The target is a DUF6673 domain-containing protein from Lachnospiraceae, possibly just one domain of it.

Target sequence: MFEWNKEKFDFNFLNADIMKRFDAAEKTMWDGLSGYEKEHAPDGNLTADGVIAECSIIDTFFDDLFGEGTAGKMFTQEHDLGERVKAVKKLYRLREEQLKGHARAVDDITRLAQGK

Starting nanobody, numbered sequentially along the chain: QVQLQESGGGLVQAGGSLRLSCAASRSDDIIIRMNWYRQPPGMQRELVATIFYSGSTTYADSVKGRFTISRDRARNTVYLQMNSLKPEDTGVYYCNAQGFASDSPRILNYWGQGTQVTVSS

Computed backbone of the complex, before any changes:
Amino acid sequence: MFEWNKEKFDFNFLNADIMKRFDAAEKTMWDGLSGYEKEHAPDGNLTADGVIAECSIIDTFFDDLFGEGTAGKMFTQEHDLGERVKAVKKLYRLREEQLKGHARAVDDITRLAQGK
Amino acid sequence: QVQLQESGGGLVQAGGSLRLSCAASRSDDIIIRMNWYRQPPGMQRELVATIFYSGSTTYADSVKGRFTISRDRARNTVYLQMNSLKPEDTGVYYCNAQGFASDSPRILNYWGQGTQVTVSS
């Protein structure tokens, strides 16, 4: 379960359909963020138009992953990149925790089968 | 900050193989994907292969089936196995890491120094 601003979204990265959606949305987002930053911020300087574009890319990522209108429910500030990046970070941490939890469960089953 | 160190470049005859390595320093930054780019002589840098934190991979059409990107999480190292090399694969190969800063809402884009690959006919 992914939560943001009291909104709850079903997220289980160990579900193959969810994993496929995440992987596709992730590729689209990072290609867009990389392409825009390279073209419009080669010096690392962000412009207002750049912030708006990057916000749109992240909004699309969440809509692709959780369904149309998701970003509108999540984000309280129009064109706030910081709010959006924090939400992406939280989602990536949740995915990492699910992957680690799976690895630990497999290890526990192996130890039980082997008697310690 | 993440620091990236490439190795494994060199001179090889067409049809040969090379394995590039990119060792990443440990950091609190969240690295989402690692890329290999190459810059052929006199040309612009181009994306060759990507590996995401999830393990998903993508490849440029020109290298599909010949190159394999992989990761050793324990060594914090990404590899590019290059098989069936062609003279057209000649160039400087760069490792690139993208992600989020641990201490700000900034998108990160780190580059290594590059390693030369030369494929002779």

All structures and binding effects here come from computation, not measurement.

The first design was F100I in CDR3, where the phenylalanine lay against the target's W30, V85, V88, K89 and Y92. After this mutation, the predicted affinity was lower. The complex could not be modelled reliably, but a smaller, branched side chain may fill that largely hydrophobic patch poorly.

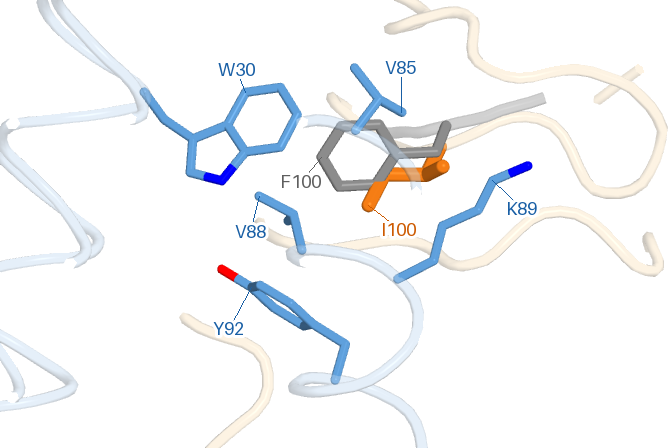
F100I by the target's W30, V85, V88, K89 and Y92, with the old side chain gray, the new one orange and target residues blue. Dashes in these pictures mark polar contacts in a single prediction; only those that persist from model to model count as bonds in the text.

Next came S54N and S56G in CDR2. S54 grazed the target's D23, E26 and R95, while S56 had no consistent partner. The pair was predicted to be affinity-reducing. No dependable pose emerged, and the sparse original contacts don't explain the loss.

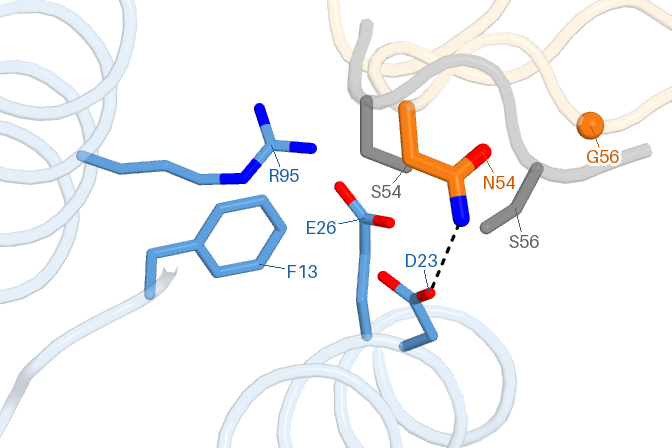
S54N and S56G near the target's D23, E26 and R95.

Q98G and G99A changed CDR3. Q98 rested on the target's W30 and hydrogen-bonded to S34, and G99 only brushed W30. With both made, the computed affinity slipped. The binder's placement became uncertain, perhaps from losing the glutamine's contacts, restricting the backbone at 99, or both.

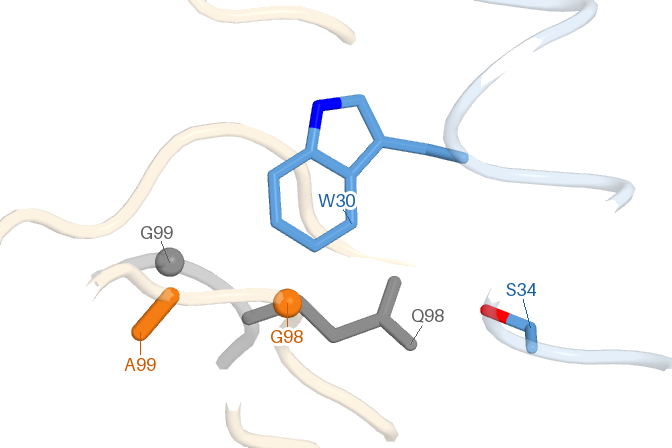
Q98G and G99A beside the target's W30 and S34.

Y53S and Q98R replaced a CDR2 tyrosine that touched and hydrogen-bonded to the target's E96, along with the same glutamine by W30 and S34. The predicted outcome for target engagement was a loss. There was no trustworthy pose, and either mutation could have disrupted a useful polar contact.

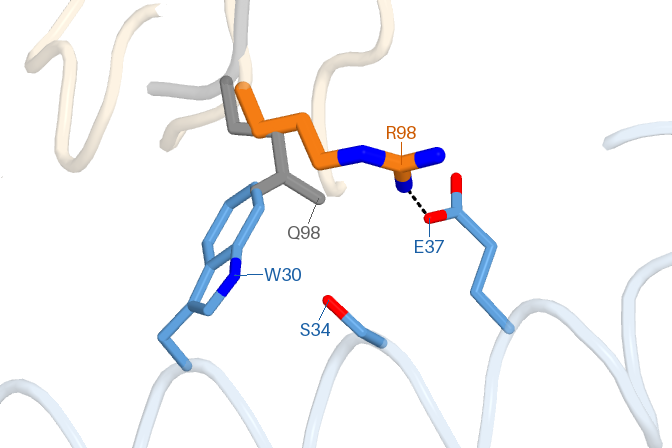
Q98R with the target's W30, S34 and E37.

F100P and S104Y removed the ring from the target's W30 patch and replaced a serine whose backbone hydrogen-bonded to K89. Afterwards, the modelled affinity was about the same. The binder docked differently, with P100 against the target's L81 and V85 and Y104 against V51, so this said little about proline in the original pose. The starting sequence remained the running best.

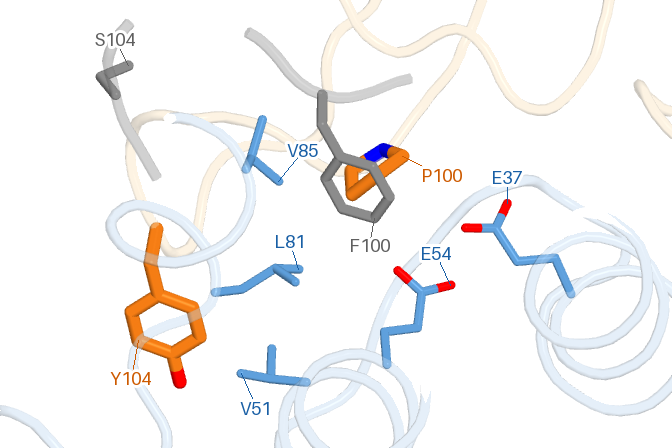
F100P and S104Y near the target's V51, L81 and V85, with the old binder laid onto the new pose.

R33T, in CDR1, replaced an arginine that leaned on the target's W30 and formed a salt bridge with D31. It was predicted to be strongly affinity-enhancing and became the running best. T33 only skimmed W30, but the binder's Q98 gained a hydrogen bond to that tryptophan, I30 reached Y92, and F100 traded K89 for M29. The shorter side chain probably let its neighbours settle around W30, outweighing the lost salt bridge.

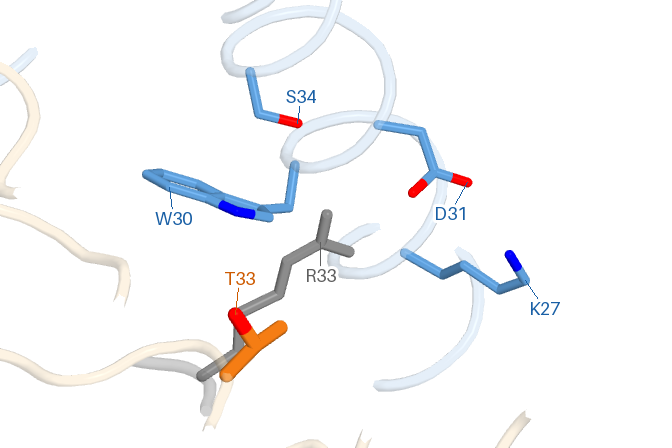
R33T beside the target's K27, W30, D31 and S34.

G99L and S102A were added to that background, at positions that lightly touched the target's W30 and K89, respectively. With these in place, the predicted affinity fell sharply. L99 found no stable partner and A102 still grazed K89, while the binder's I32 lost E26 and F52 lost E26 and K27. Leucine may have distorted the loop, though the pair doesn't isolate it.

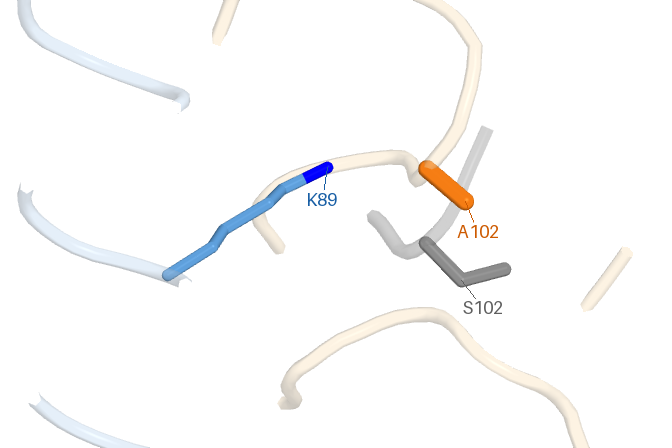
S102A next to the target's K89.

Y53L and F100K came next. In the running best, Y53 lay along the target's R95 and hydrogen-bonded to E96, and F100 nestled among M29, W30, L33, V85 and V88. The computed result was a large loss of binding. No reliable complex formed in the model. Burying a charge in that hydrophobic pocket is a plausible cause, although leucine also cannot make the tyrosine's hydrogen bond.

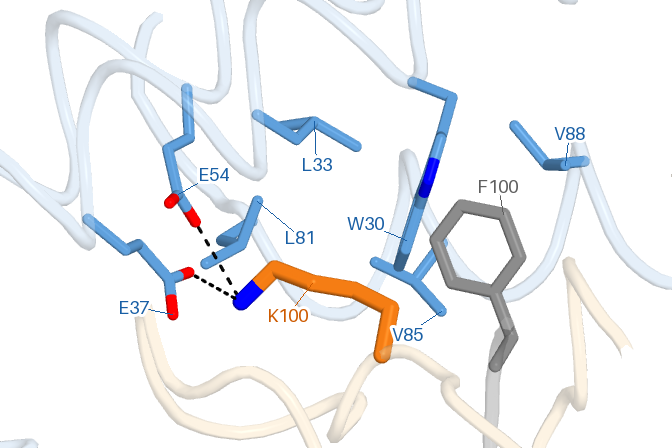
F100K among the target's W30, L33, V85 and V88.

S102A was then paired with I107T. S102 brushed the target's K89, and I107 in CDR3 covered W30, L33 and E37. After these mutations, the expected affinity was lower. A102 made a backbone hydrogen bond to K89, and T107 kept W30 and hydrogen-bonded to E37. However, T107 lost L33 and the binder's R106 lost its salt bridge to E37, so the new polar contacts apparently did not compensate.

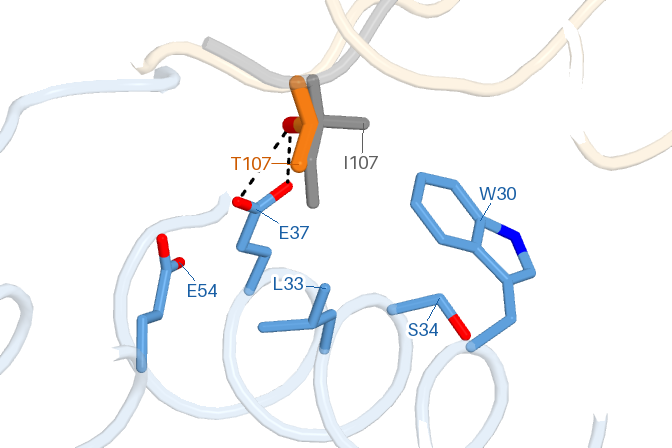
I107T by the target's W30, L33 and E37.

F52Y added a hydroxyl to a CDR2 ring that sat against the target's E26 and K27. The prediction was roughly affinity-neutral, and the mutation was not kept. Y52 held on to K27 and hydrogen-bonded to D31, while its contact with E26 gave way to a hydrogen bond from the binder's S54. Gains and losses seem to have cancelled.

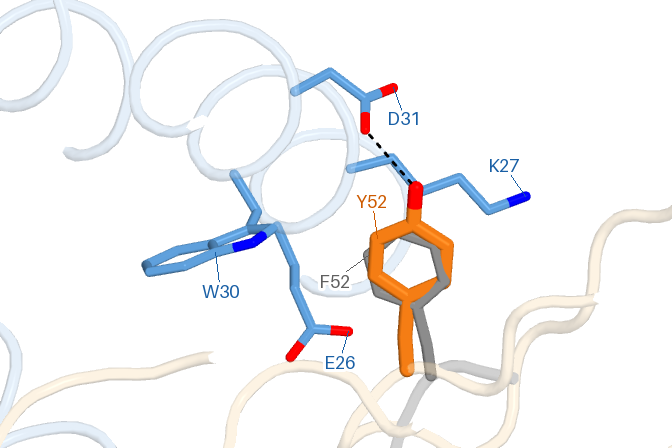
F52Y with the target's E26, K27 and D31.

S56Y and I107L changed a serine with no regular target contact and the isoleucine over the target's W30, L33 and E37. With both made, the modelled affinity climbed, and they joined R33T in the running best. Y56 reached K27, and L107 kept the isoleucine's partners, though the binder's R106 lost E37 and L46. A ring along the lysine's aliphatic stem or a better-fitting leucine could account for the gain.

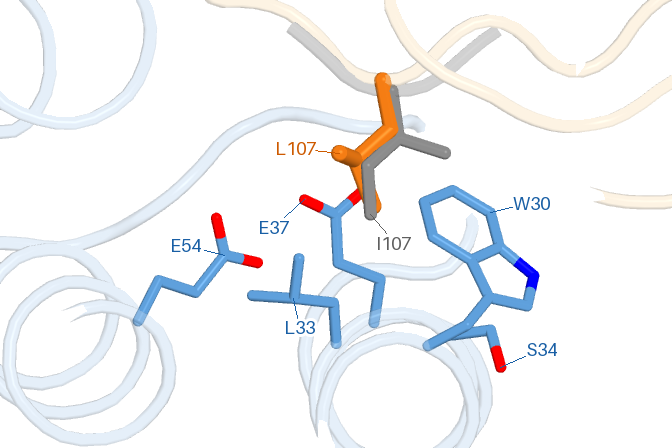
I107L against the target's W30, L33 and E37.

F100W enlarged the ring in the pocket formed by the target's M29, W30, L33, V85 and V88. The predicted effect on engagement was a loss. W100 kept those partners and added K89, but the binder's R106 lost its hydrogen bond to the backbone of G44. The larger ring may have nudged CDR3 out of its preferred fit.

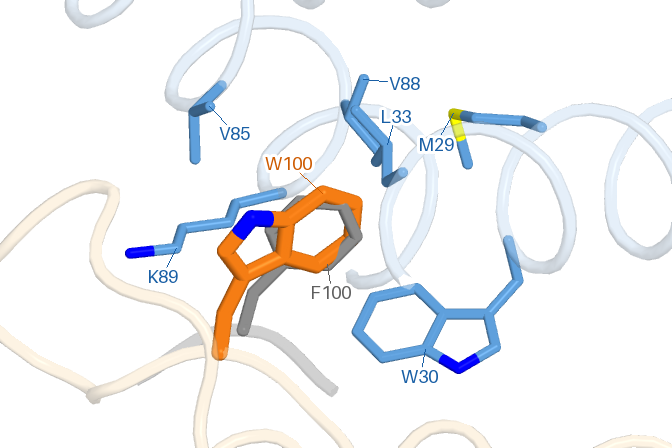
F100W amid the target's M29, W30, L33, V85, V88 and K89.

G99W replaced the glycine that just grazed the target's W30. After this mutation, the computed affinity was much lower, and no credible pose was found. Together with the earlier designs carrying alanine and leucine here, this suggests that the loop needs glycine's small size or backbone freedom.

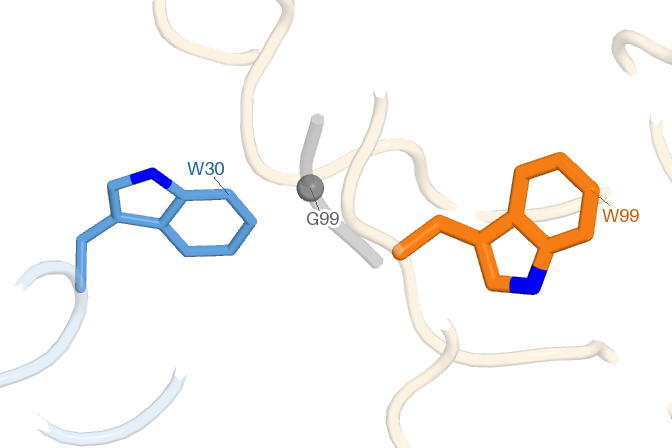
G99W next to the target's W30.

Y53P replaced a tyrosine that now rested on the target's R95 and L99. It was predicted to be strongly affinity-reducing. The pose shifted, putting P53 against E26, W30 and Y92. The binder's I31 moved onto W30, K89 and Y92, while I32 lost E26 and W30 and I30 lost Y92. Proline's constrained backbone probably reshaped CDR2 and displaced CDR1.

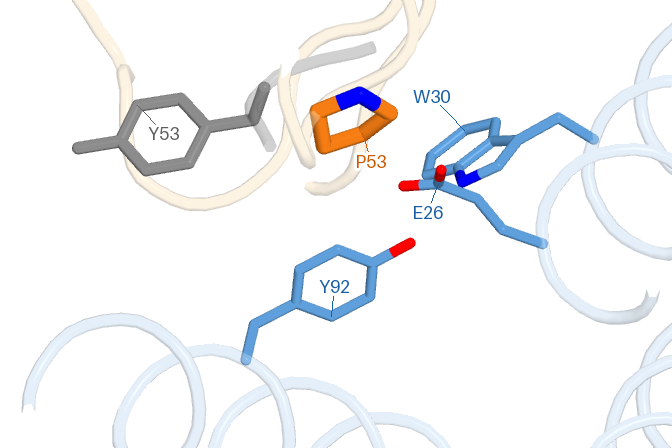
Y53P by the target's E26, W30 and Y92, with the old binder laid onto the new pose.

Y53K and S102M changed that same tyrosine and a serine in light contact with the target's K89 and R93. With this pair, the expected affinity dropped steeply. K53 touched Y92 but sat close to the positively charged R95. M102 made a backbone hydrogen bond to K89, and the binder's Q98 lost its hydrogen bond to W30. Repulsion may have contributed, though methionine's share is unknown.

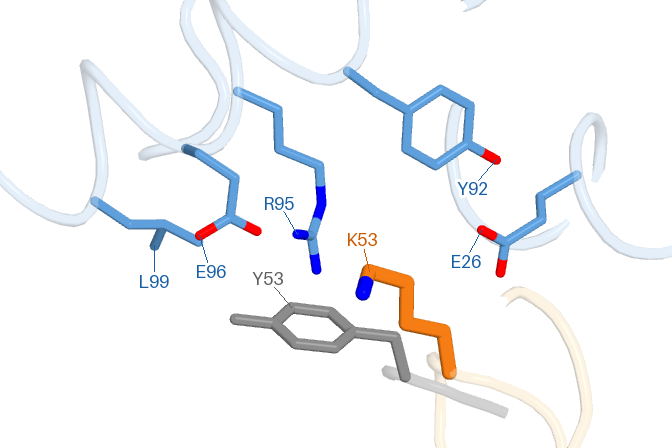
Y53K near the target's Y92 and R95.

I30L and Y53T replaced a CDR1 isoleucine lying on the target's Y92 and the tyrosine on R95 and L99. The predicted outcome was an improvement, and both were kept. L30 contacted K89 as well as Y92, and T53 hydrogen-bonded to E26 and R95, including a backbone bond to R95. The binder's T33 also settled onto W30, although framework R73 came near the like-charged R95. Threonine's polar contacts or leucine's extra packing could explain the gain.

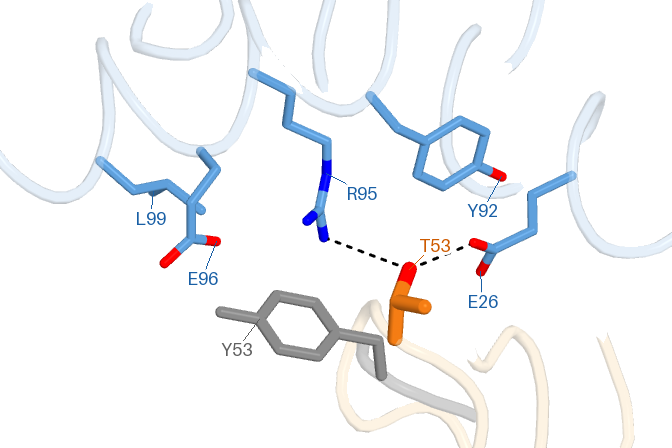
Y53T with the target's E26, Y92 and R95.

That design was the best overall. It carried I30L, R33T, Y53T, S56Y and I107L, had a confidently modelled interface, and was predicted to bind far better than the start.

Final sequence: QVQLQESGGGLVQAGGSLRLSCAASRSDDLIITMNWYRQPPGMQRELVATIFTSGYTTYADSVKGRFTISRDRARNTVYLQMNSLKPEDTGVYYCNAQGFASDSPRLLNYWGQGTQVTVSS

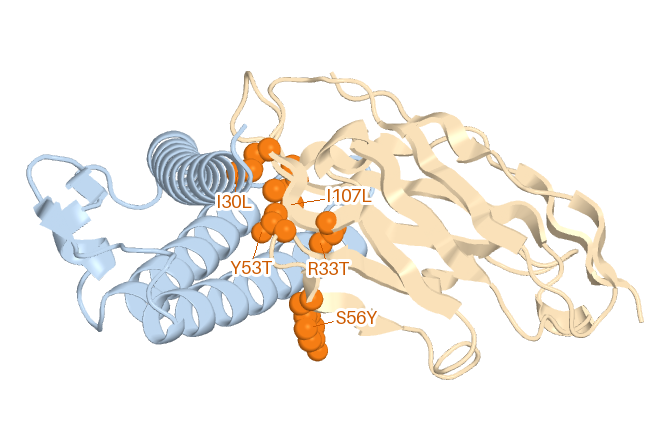
The final complex, with the target pale blue, the binder pale orange and side chains that differ from the start as orange spheres.

The predictions favor a binder built around the target's W30, surrounded by the binder's I32, T33, Q98, F100 and L107. Phenylalanine suited the pocket at 100 better than isoleucine or tryptophan. At 33, threonine in place of arginine was the clearest single gain, despite costing a salt bridge. They also favor glycine at 99, a hydrogen-bonding glutamine at 98 and an aliphatic residue at 107, with the backbone at 101 and 104 engaging the target's K89.

Around that core, the models favor aromatics at 52 and 56 against the target's K27, leucine at 30 against K89 and Y92, and threonine at 53 between E26 and R95. The choices at 30, 53, 56 and 107 were only made in pairs, so their individual value is uncertain. The predictions argue against bulk at 99 and proline at 53 and, more tentatively, against lysine at 53 or 100 and a polar side chain at 107.